The target is a Panacea domain-containing protein from Megamonas funiformis.

Target sequence: MKYSALDIVHYIITYSCEMNMRITNLRLQKLLYFIQQEYLKDYGKPLFFDDICAWKYGPVVPNVYYIYSGYGGLPILNKYESNLPNEIKKIY

Starting nanobody, numbered sequentially along the chain: QVQLQESGGGLVQAGGSLRLSCAASGHTSSISDMGWFRQAPGKEREFVGAILLLIGFTSYADSVKDRFTISRDNAKNTVYLEMNNLKPEDTAVYYCAASNDLLELATGPEDYAYWGQGTQVTVSS

Predicted structure:
């Protein structure tokens, strides 16, 4: 079963906060692109079902972008309960 | 400011293995990438490999691909370079480097803002 990009984002943002590592919306979008490309290379199928679009400043998952657009260029600070299996978390 | 301290260098026979560590301290929250470079006597500093700290993606120079592995421990702000099947041409001073605000694995030394002092690796035949 494929995950939504937002499922992956919730894990990434929570991990970044726990490790005291800054992440902005733009960096989050680039990370989503890298994660999807590496997962496709390694497993032959996409990790998440959302489309990645080519915008002027790089690859973007639009619905994720708009959810966090209120931060502008500032670090995203949120914690979420993870719904990802441990085997997916271990990959990243 | 960020400080980087390499450790684990030494003398090893060809075919052997060695693990280098690089501990980061200071204002580490903005570091996005860490990488390894090396410099042999009379040569320019060359890219070995790098890692995106948050998600663990790696890239390597062709000369070390399949022999060297970079990993990280974000809780300790430390990256590692595992070197296997070492060859005399791997002899060099190995430098740890760090970049902030980049999410691309950079291969040029000009893309890294912080540098360690280096650790000597010598591979004897």
């Amino acid at each position: 079963m494929k995950y939504s990009a937002l499922d992956i984002v919730h894990y990434i943002i929570t991990y970044s906060c726990e490790m005291n590592m800054r992440i902005t919306n733009l960096r989050l979008q680039k990370l989503l692109y890298f994660i999807q490309q590496e997962y496709l290379k390694d497993y032959g199928k996409p990790l998440f079902f959302d489309d990645i679009c080519a915008w002027k400043y790089g690859p973007v998952v639009p619905n994720v972008y708009y959810i966090y657009s209120g931060y502008g260029g500032l670090p995203i600070l949120n914690k979420y309960e993870s719904n990802l299996p441990n085997e997916i978390k271990k990959i990243y | 400011q960020v400080q980087l301290q390499e450790s684990g260098g030494g003398l090893v026979q060809a075919g052997g293995s060695l693990r280098l560590s690089c501990a980061a301290s200071g204002h580490t929250s903005s570091i996005s990438d860490m990488g390894w470079f090396r410099q042999a006597p009379g040569k320019e500093r060359e890219f070995v490999g790098a890692i995106l700290l948050l998600i663990g993606f790696t890239s390597y120079a062709d000369s070390v691909k399949d022999r060297f592995t970079i990993s990280r421990d974000n809780a300790k702000n430390t990256v590692y370079l595992e070197m296997n099947n070492l060859k005399p041409e791997d002899t060099a001073v190995y430098y740890c480097a760090a970049s902030n605000d980049l999410l691309e694995l950079a291969t040029g030394p000009e893309d890294y803002a912080y540098w360690g002092q280096g650790t000597q690796v010598t591979v004897s035949s």

Every structure and every gain or loss in binding described here is a computational prediction, unconfirmed by measurement.

## Variant 1: L54R/D101H

We begin with L54R/D101H, which is predicted to bind far more weakly than the starting design. Binder Leu54, in CDR2, rests against target Tyr15, Ser16, Met21 and Leu31, while Asp101, in CDR3, only grazes target Arg27. The variant has no reliable pose, but a charged arginine in that largely nonpolar patch is the likelier problem. The starting design remains the current lead.

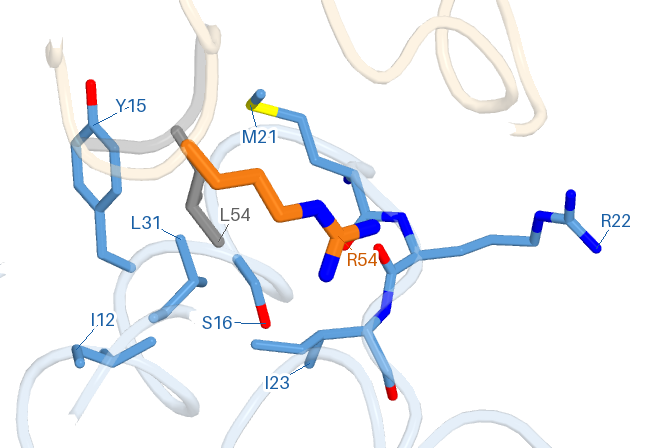
L54R laid onto the earlier pose near target Tyr15, Met21 and Leu31, with the old side chain gray, the new one orange and target residues blue. Throughout, dashed lines are the polar contacts of just the one model drawn; a bond that most other predictions lack is treated as absent in the text.

## Variant 2: L102E/L103M

L102E/L103M, in CDR3, scores far below the current lead. Both binder leucines brush target Arg27, and Leu103 also lightly touches target Lys30 and Phe34. You might expect glutamate to suit those positive charges, yet no convincing complex emerges. Such faint contacts don't explain so large a loss.

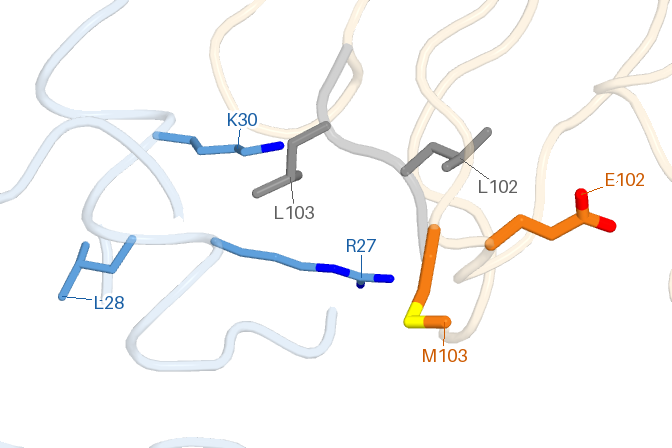
L102E/L103M overlaid on the earlier pose, beside target Arg27, Leu28 and Lys30.

## Variant 3: L53F/E104G

With L53F/E104G, predicted binding is weaker. Binder Leu53, in CDR2, just reaches target Met21, and Glu104, in CDR3, just reaches target Lys30. We cannot place the new residues with confidence. Glycine may loosen CDR3, or the larger ring may disturb CDR2.

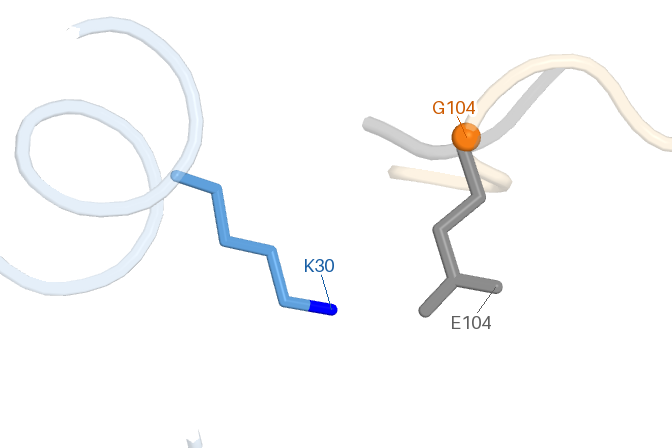
E104G superimposed on the earlier pose, near target Lys30.

## Variant 4: D101N/L102F

Next is D101N/L102F, and it scores below the current lead. Both original CDR3 residues have only marginal contact with target Arg27. Removing a negative charge near that arginine could cost something, as could adding a bulky ring, but the pose is too uncertain to tell.

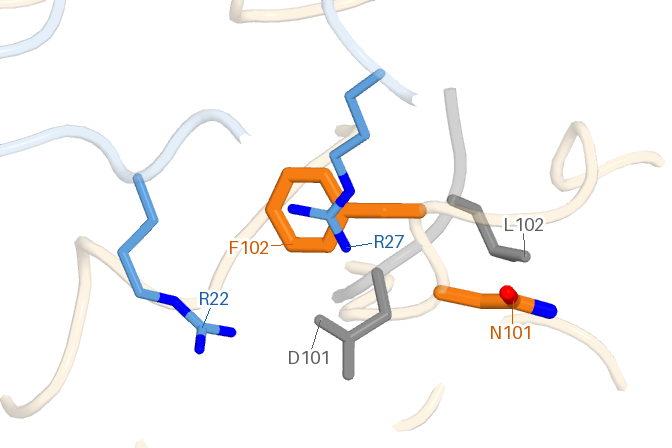
D101N/L102F on the earlier pose, with target Arg22 and Arg27.

## Variant 5: D101T/L103A

D101T/L103A is predicted to bind much more weakly. It removes the same charge and shortens the leucine that skims target Arg27, Lys30 and Phe34. There is no dependable pose to inspect. Perhaps this stretch helps shape CDR3, which would make it matter more than its light contacts suggest.

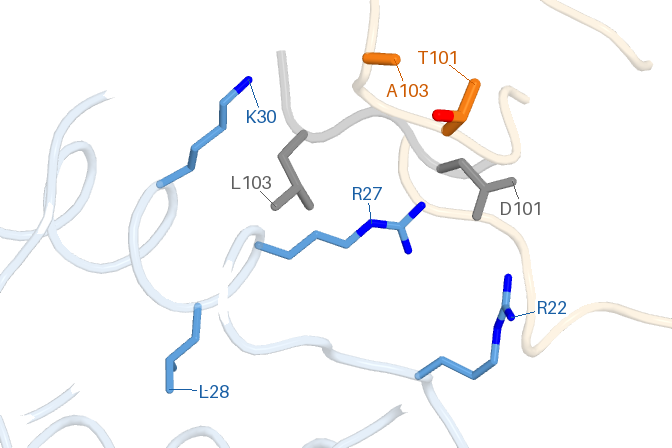
D101T/L103A laid onto the earlier pose, near target Arg22, Arg27 and Lys30.

## Variant 6: L54M/I55A

In CDR2, L54M/I55A scores far below the current lead. Binder Leu54 and Ile55 both lean on target Leu31, and Ile55 also meets target Ile35. The new contacts are uncertain, but alanine probably covers too little of this hydrophobic helix surface, and flexible methionine may fit less snugly than leucine.

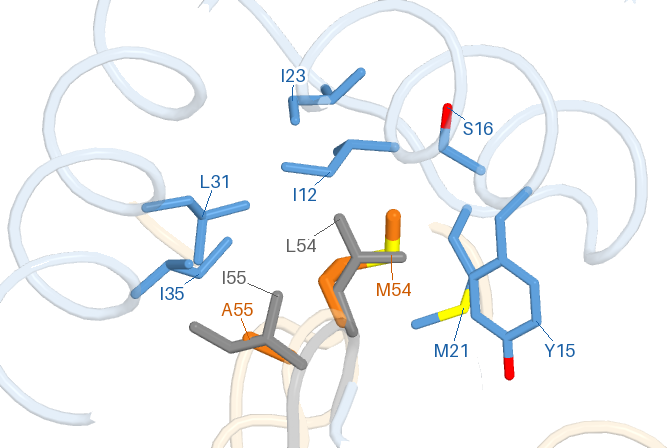
L54M/I55A overlaid on the earlier pose, with target Tyr15, Met21, Leu31 and Ile35.

## Variant 7: F57S/N100H

F57S/N100H leaves predicted binding essentially unchanged, so it is not kept. Binder Phe57, in CDR2, contacts target Phe34, Ile35, Glu38 and Tyr92, whereas serine retains only Phe34. In CDR3, Asn100 grazes target Arg27, and histidine finds no lasting partner. The ring at 57 thus seems dispensable despite its contacts, unless the two substitutions offset each other.

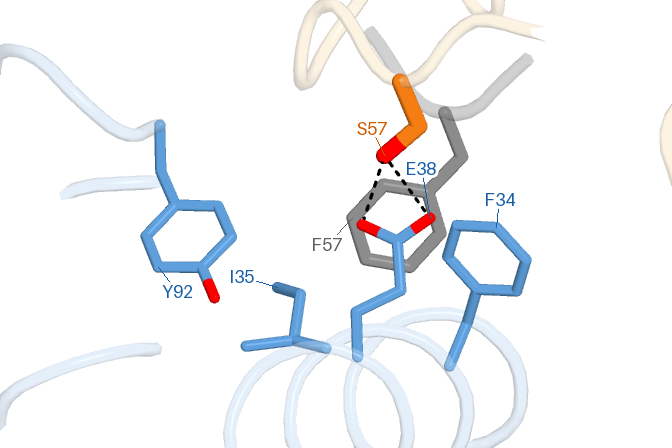
F57S beside target Phe34, Ile35, Glu38 and Tyr92.

## Variant 8: L54F/N100D

L54F/N100D is predicted to bind far more tightly and becomes the current lead. Binder Phe54 keeps leucine's contacts with target Ser16, Met21 and Leu31, gives up Tyr15, and adds Arg22, Ile23 and Arg27. The broad ring plausibly fills the space between the target's helices and loop more fully.

Binder Asp100 makes a backbone hydrogen bond with target Arg27, where asparagine hardly touched, and its negative charge may suit that neighbor. Elsewhere, binder Ser30 gains a backbone hydrogen bond with the same arginine, framework Arg72 meets target Tyr15, and Leu102 meets target Lys30, while Ser29 leaves target Asn20. We cannot divide the credit between the two substitutions, and both carry forward.

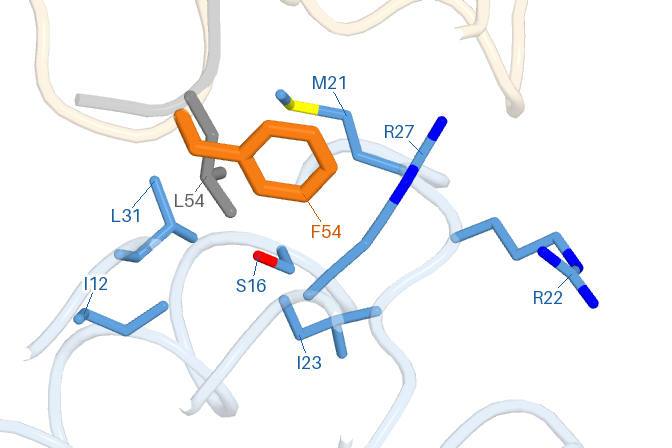
L54F among target Ser16, Met21, Arg22, Ile23, Arg27 and Leu31.

## Variant 9: F57A/E104F

Now take F57A/E104F, which scores above the current lead and replaces it. Binder Glu104 lies against target Phe34 before the substitution, and Phe104 spreads across target Lys30, Leu31 and Phe34. An aromatic ring probably suits those nonpolar side chains, and lysine's hydrocarbon stem, better than a carboxylate does.

Shrinking binder Phe57 to alanine exchanges target Phe34 and Glu38 for Tyr92, and may leave room for the new ring. Binder Leu102 gains target Arg27. In the framework, Arg72 moves from target Tyr15 to Met19 and Met21, while Asn74 loses Met21 and its hydrogen bond to Tyr15. The gain belongs to the pair, and both substitutions stay.

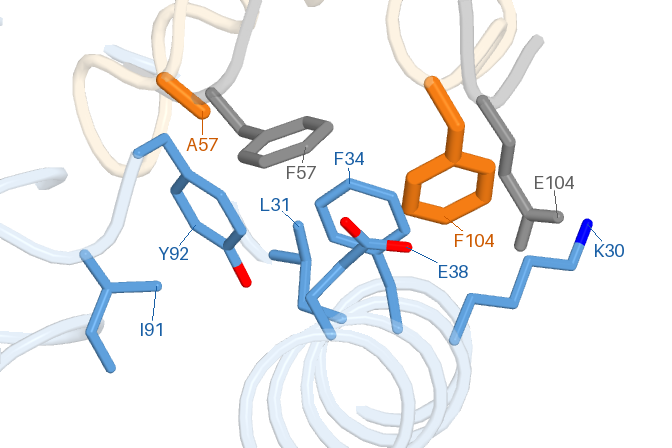
F57A/E104F with target Lys30, Leu31, Phe34, Glu38 and Tyr92.

## Variant 10: S32G/M34V

S32G/M34V, in CDR1, weakens predicted binding. Binder Ser32 has a faint contact with target Arg27 that glycine lacks, and neither methionine nor valine at binder position 34 steadily touches the target. Framework Arg72 also loses target Met19. The effect may be indirect, through the way CDR1 is supported.

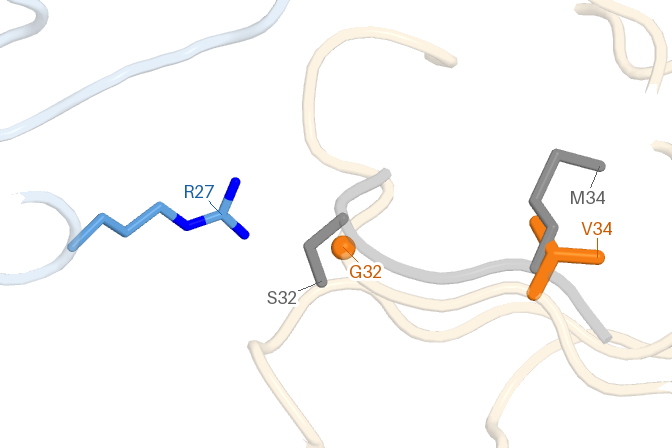
S32G/M34V shown with target Arg27.

## Variant 11: F54L/F104Y

F54L/F104Y scores far below the current lead. It returns binder position 54 to the smaller leucine and adds a hydroxyl to the ring facing target Lys30, Leu31 and Phe34. With no trustworthy pose, we can only infer that packing is lost at 54, that the polar group fits poorly at 104, or both.

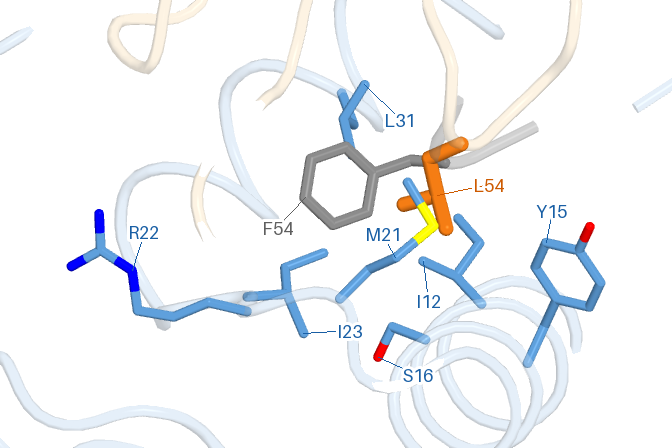
F54L near target Tyr15, Ser16, Met21, Ile23 and Leu31.

## Variant 12: L53G/F54I

For L53G/F54I, the prediction is much weaker binding. Binder Leu53 only brushes target Tyr15 and Met21, whereas Phe54 nestles among target Met21, Ile23, Leu31 and their neighbors. The variant's placement is unclear. Branched isoleucine probably cannot match the ring's reach, and glycine may make CDR2 floppier.

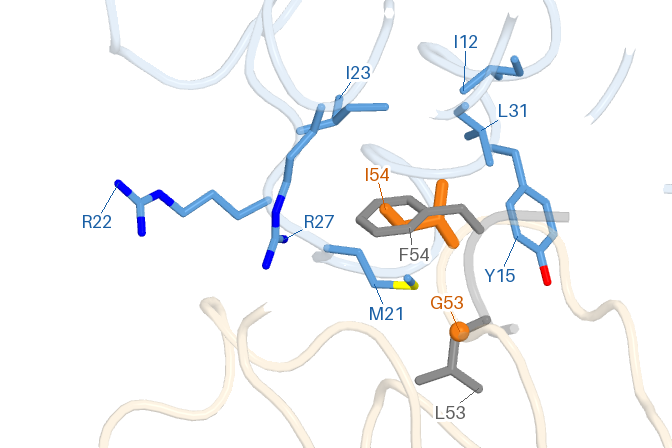
L53G/F54I with target Tyr15, Met21, Ile23 and Leu31.

## Variant 13: F104L/L105V

The CDR3 pair F104L/L105V scores far below the current lead. Binder Phe104 covers target Lys30, Leu31 and Phe34, while Leu105 scarcely reaches Phe34. Both replacements are nonpolar but smaller, and no reliable pose results. This suggests that size and shape matter here as well as hydrophobicity.

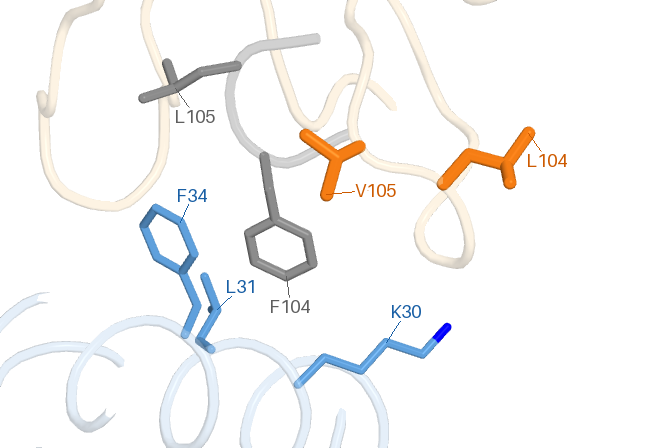
F104L/L105V superimposed on the earlier pose, beside target Lys30, Leu31 and Phe34.

## Variant 14: S30Q/I55W

With S30Q/I55W, the nanobody is predicted to bind far more weakly. In the current lead, CDR1 Ser30 has its backbone hydrogen bond with target Arg27, and Ile55 sits against target Ile12, Phe34 and Ile35. Tryptophan may be too bulky for that spot, and glutamine may shift CDR1, though the new contacts are unresolved.

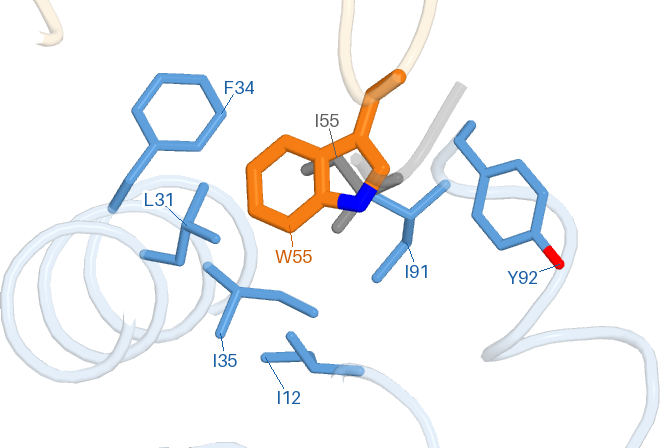
I55W among target Ile12, Leu31, Phe34, Ile35 and Tyr92.

## Variant 15: S30M/F54V

S30M/F54V scores far below the current lead. Both original binder residues engage target Arg27, and the variant cannot be positioned convincingly. Valine is probably too short to span target Met21, Ile23 and Leu31 as phenylalanine does, although replacing the small serine could also contribute.

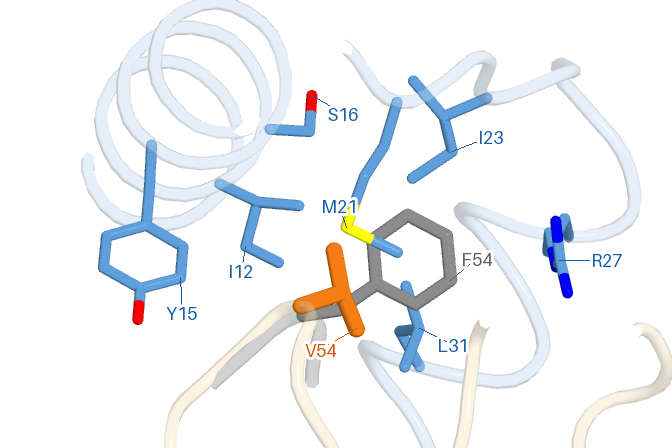
F54V near target Ser16, Met21, Ile23, Arg27 and Leu31.

## Variant 16: L102V/L105M

L102V/L105M is predicted to bind much more weakly, so the current lead stands. In CDR3, Val102 keeps target Lys30 but trades Arg27 for Leu31, and Met105 settles onto target Phe34, which leucine only grazed. Binder Ala57 shifts from target Tyr92 to Phe34. Framework Arg72 loses target Met19 and Met21, while Asn74 regains Met21 and its hydrogen bond to Tyr15. Lost packing on Arg27 may matter, but this reshuffling doesn't readily explain the size of the drop.

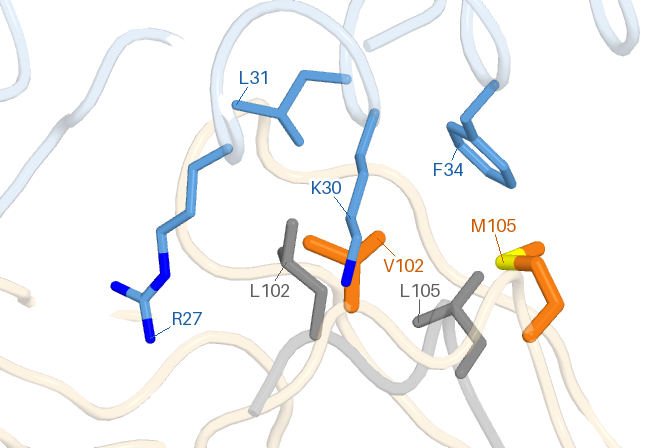
L102V/L105M beside target Arg27, Lys30, Leu31 and Phe34.

## What the predictions favor

The best design is variant 9, carrying L54F/F57A/N100D/E104F. It is predicted to bind far more tightly than the start, with moderate confidence in its modelled interface.

Final sequence: QVQLQESGGGLVQAGGSLRLSCAASGHTSSISDMGWFRQAPGKEREFVGAILLFIGATSYADSVKDRFTISRDNAKNTVYLEMNNLKPEDTAVYYCAASDDLLFLATGPEDYAYWGQGTQVTVSS

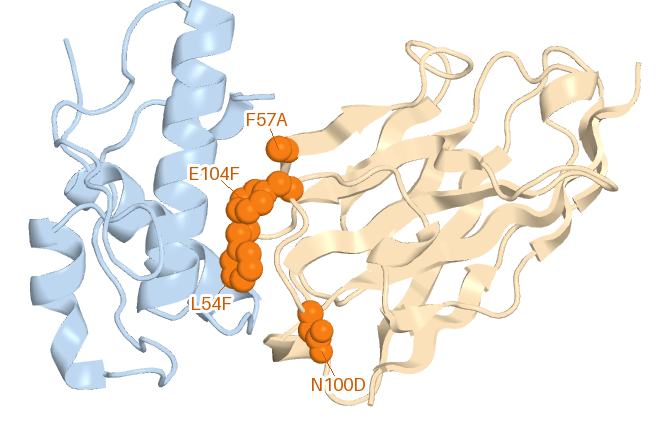
The whole final complex, with the target pale blue, the binder pale orange and the side chains of L54F/F57A/N100D/E104F as orange spheres.

So what does this target want? Substitutions come in pairs throughout, so each preference is an inference. The predictions favor hydrophobic coverage of target Leu31, Phe34 and Ile35 and of the loop from Met21 to Ile23. Binder phenylalanines at 54 and 104 supply much of it, supported by Leu52 and a medium-sized isoleucine at 55, while position 57 can be small.

Around target Arg27, they favor a small serine at binder position 30 and aspartate at 100, both making backbone hydrogen bonds, with leucine at 102 lying along target Arg27 and Lys30. Binder Ser29 pairs backbone to backbone with target Arg22, and framework Arg72 rests on target Met19 and Met21.

The predictions argue against charged or nonaromatic replacements for Phe54, very small or very large residues at 55, and leucine or tyrosine in place of Phe104. They also discourage longer side chains at 30, new glycines in the loops, and treating CDR3 positions 101 to 105 as free to change just because some of their contacts look light.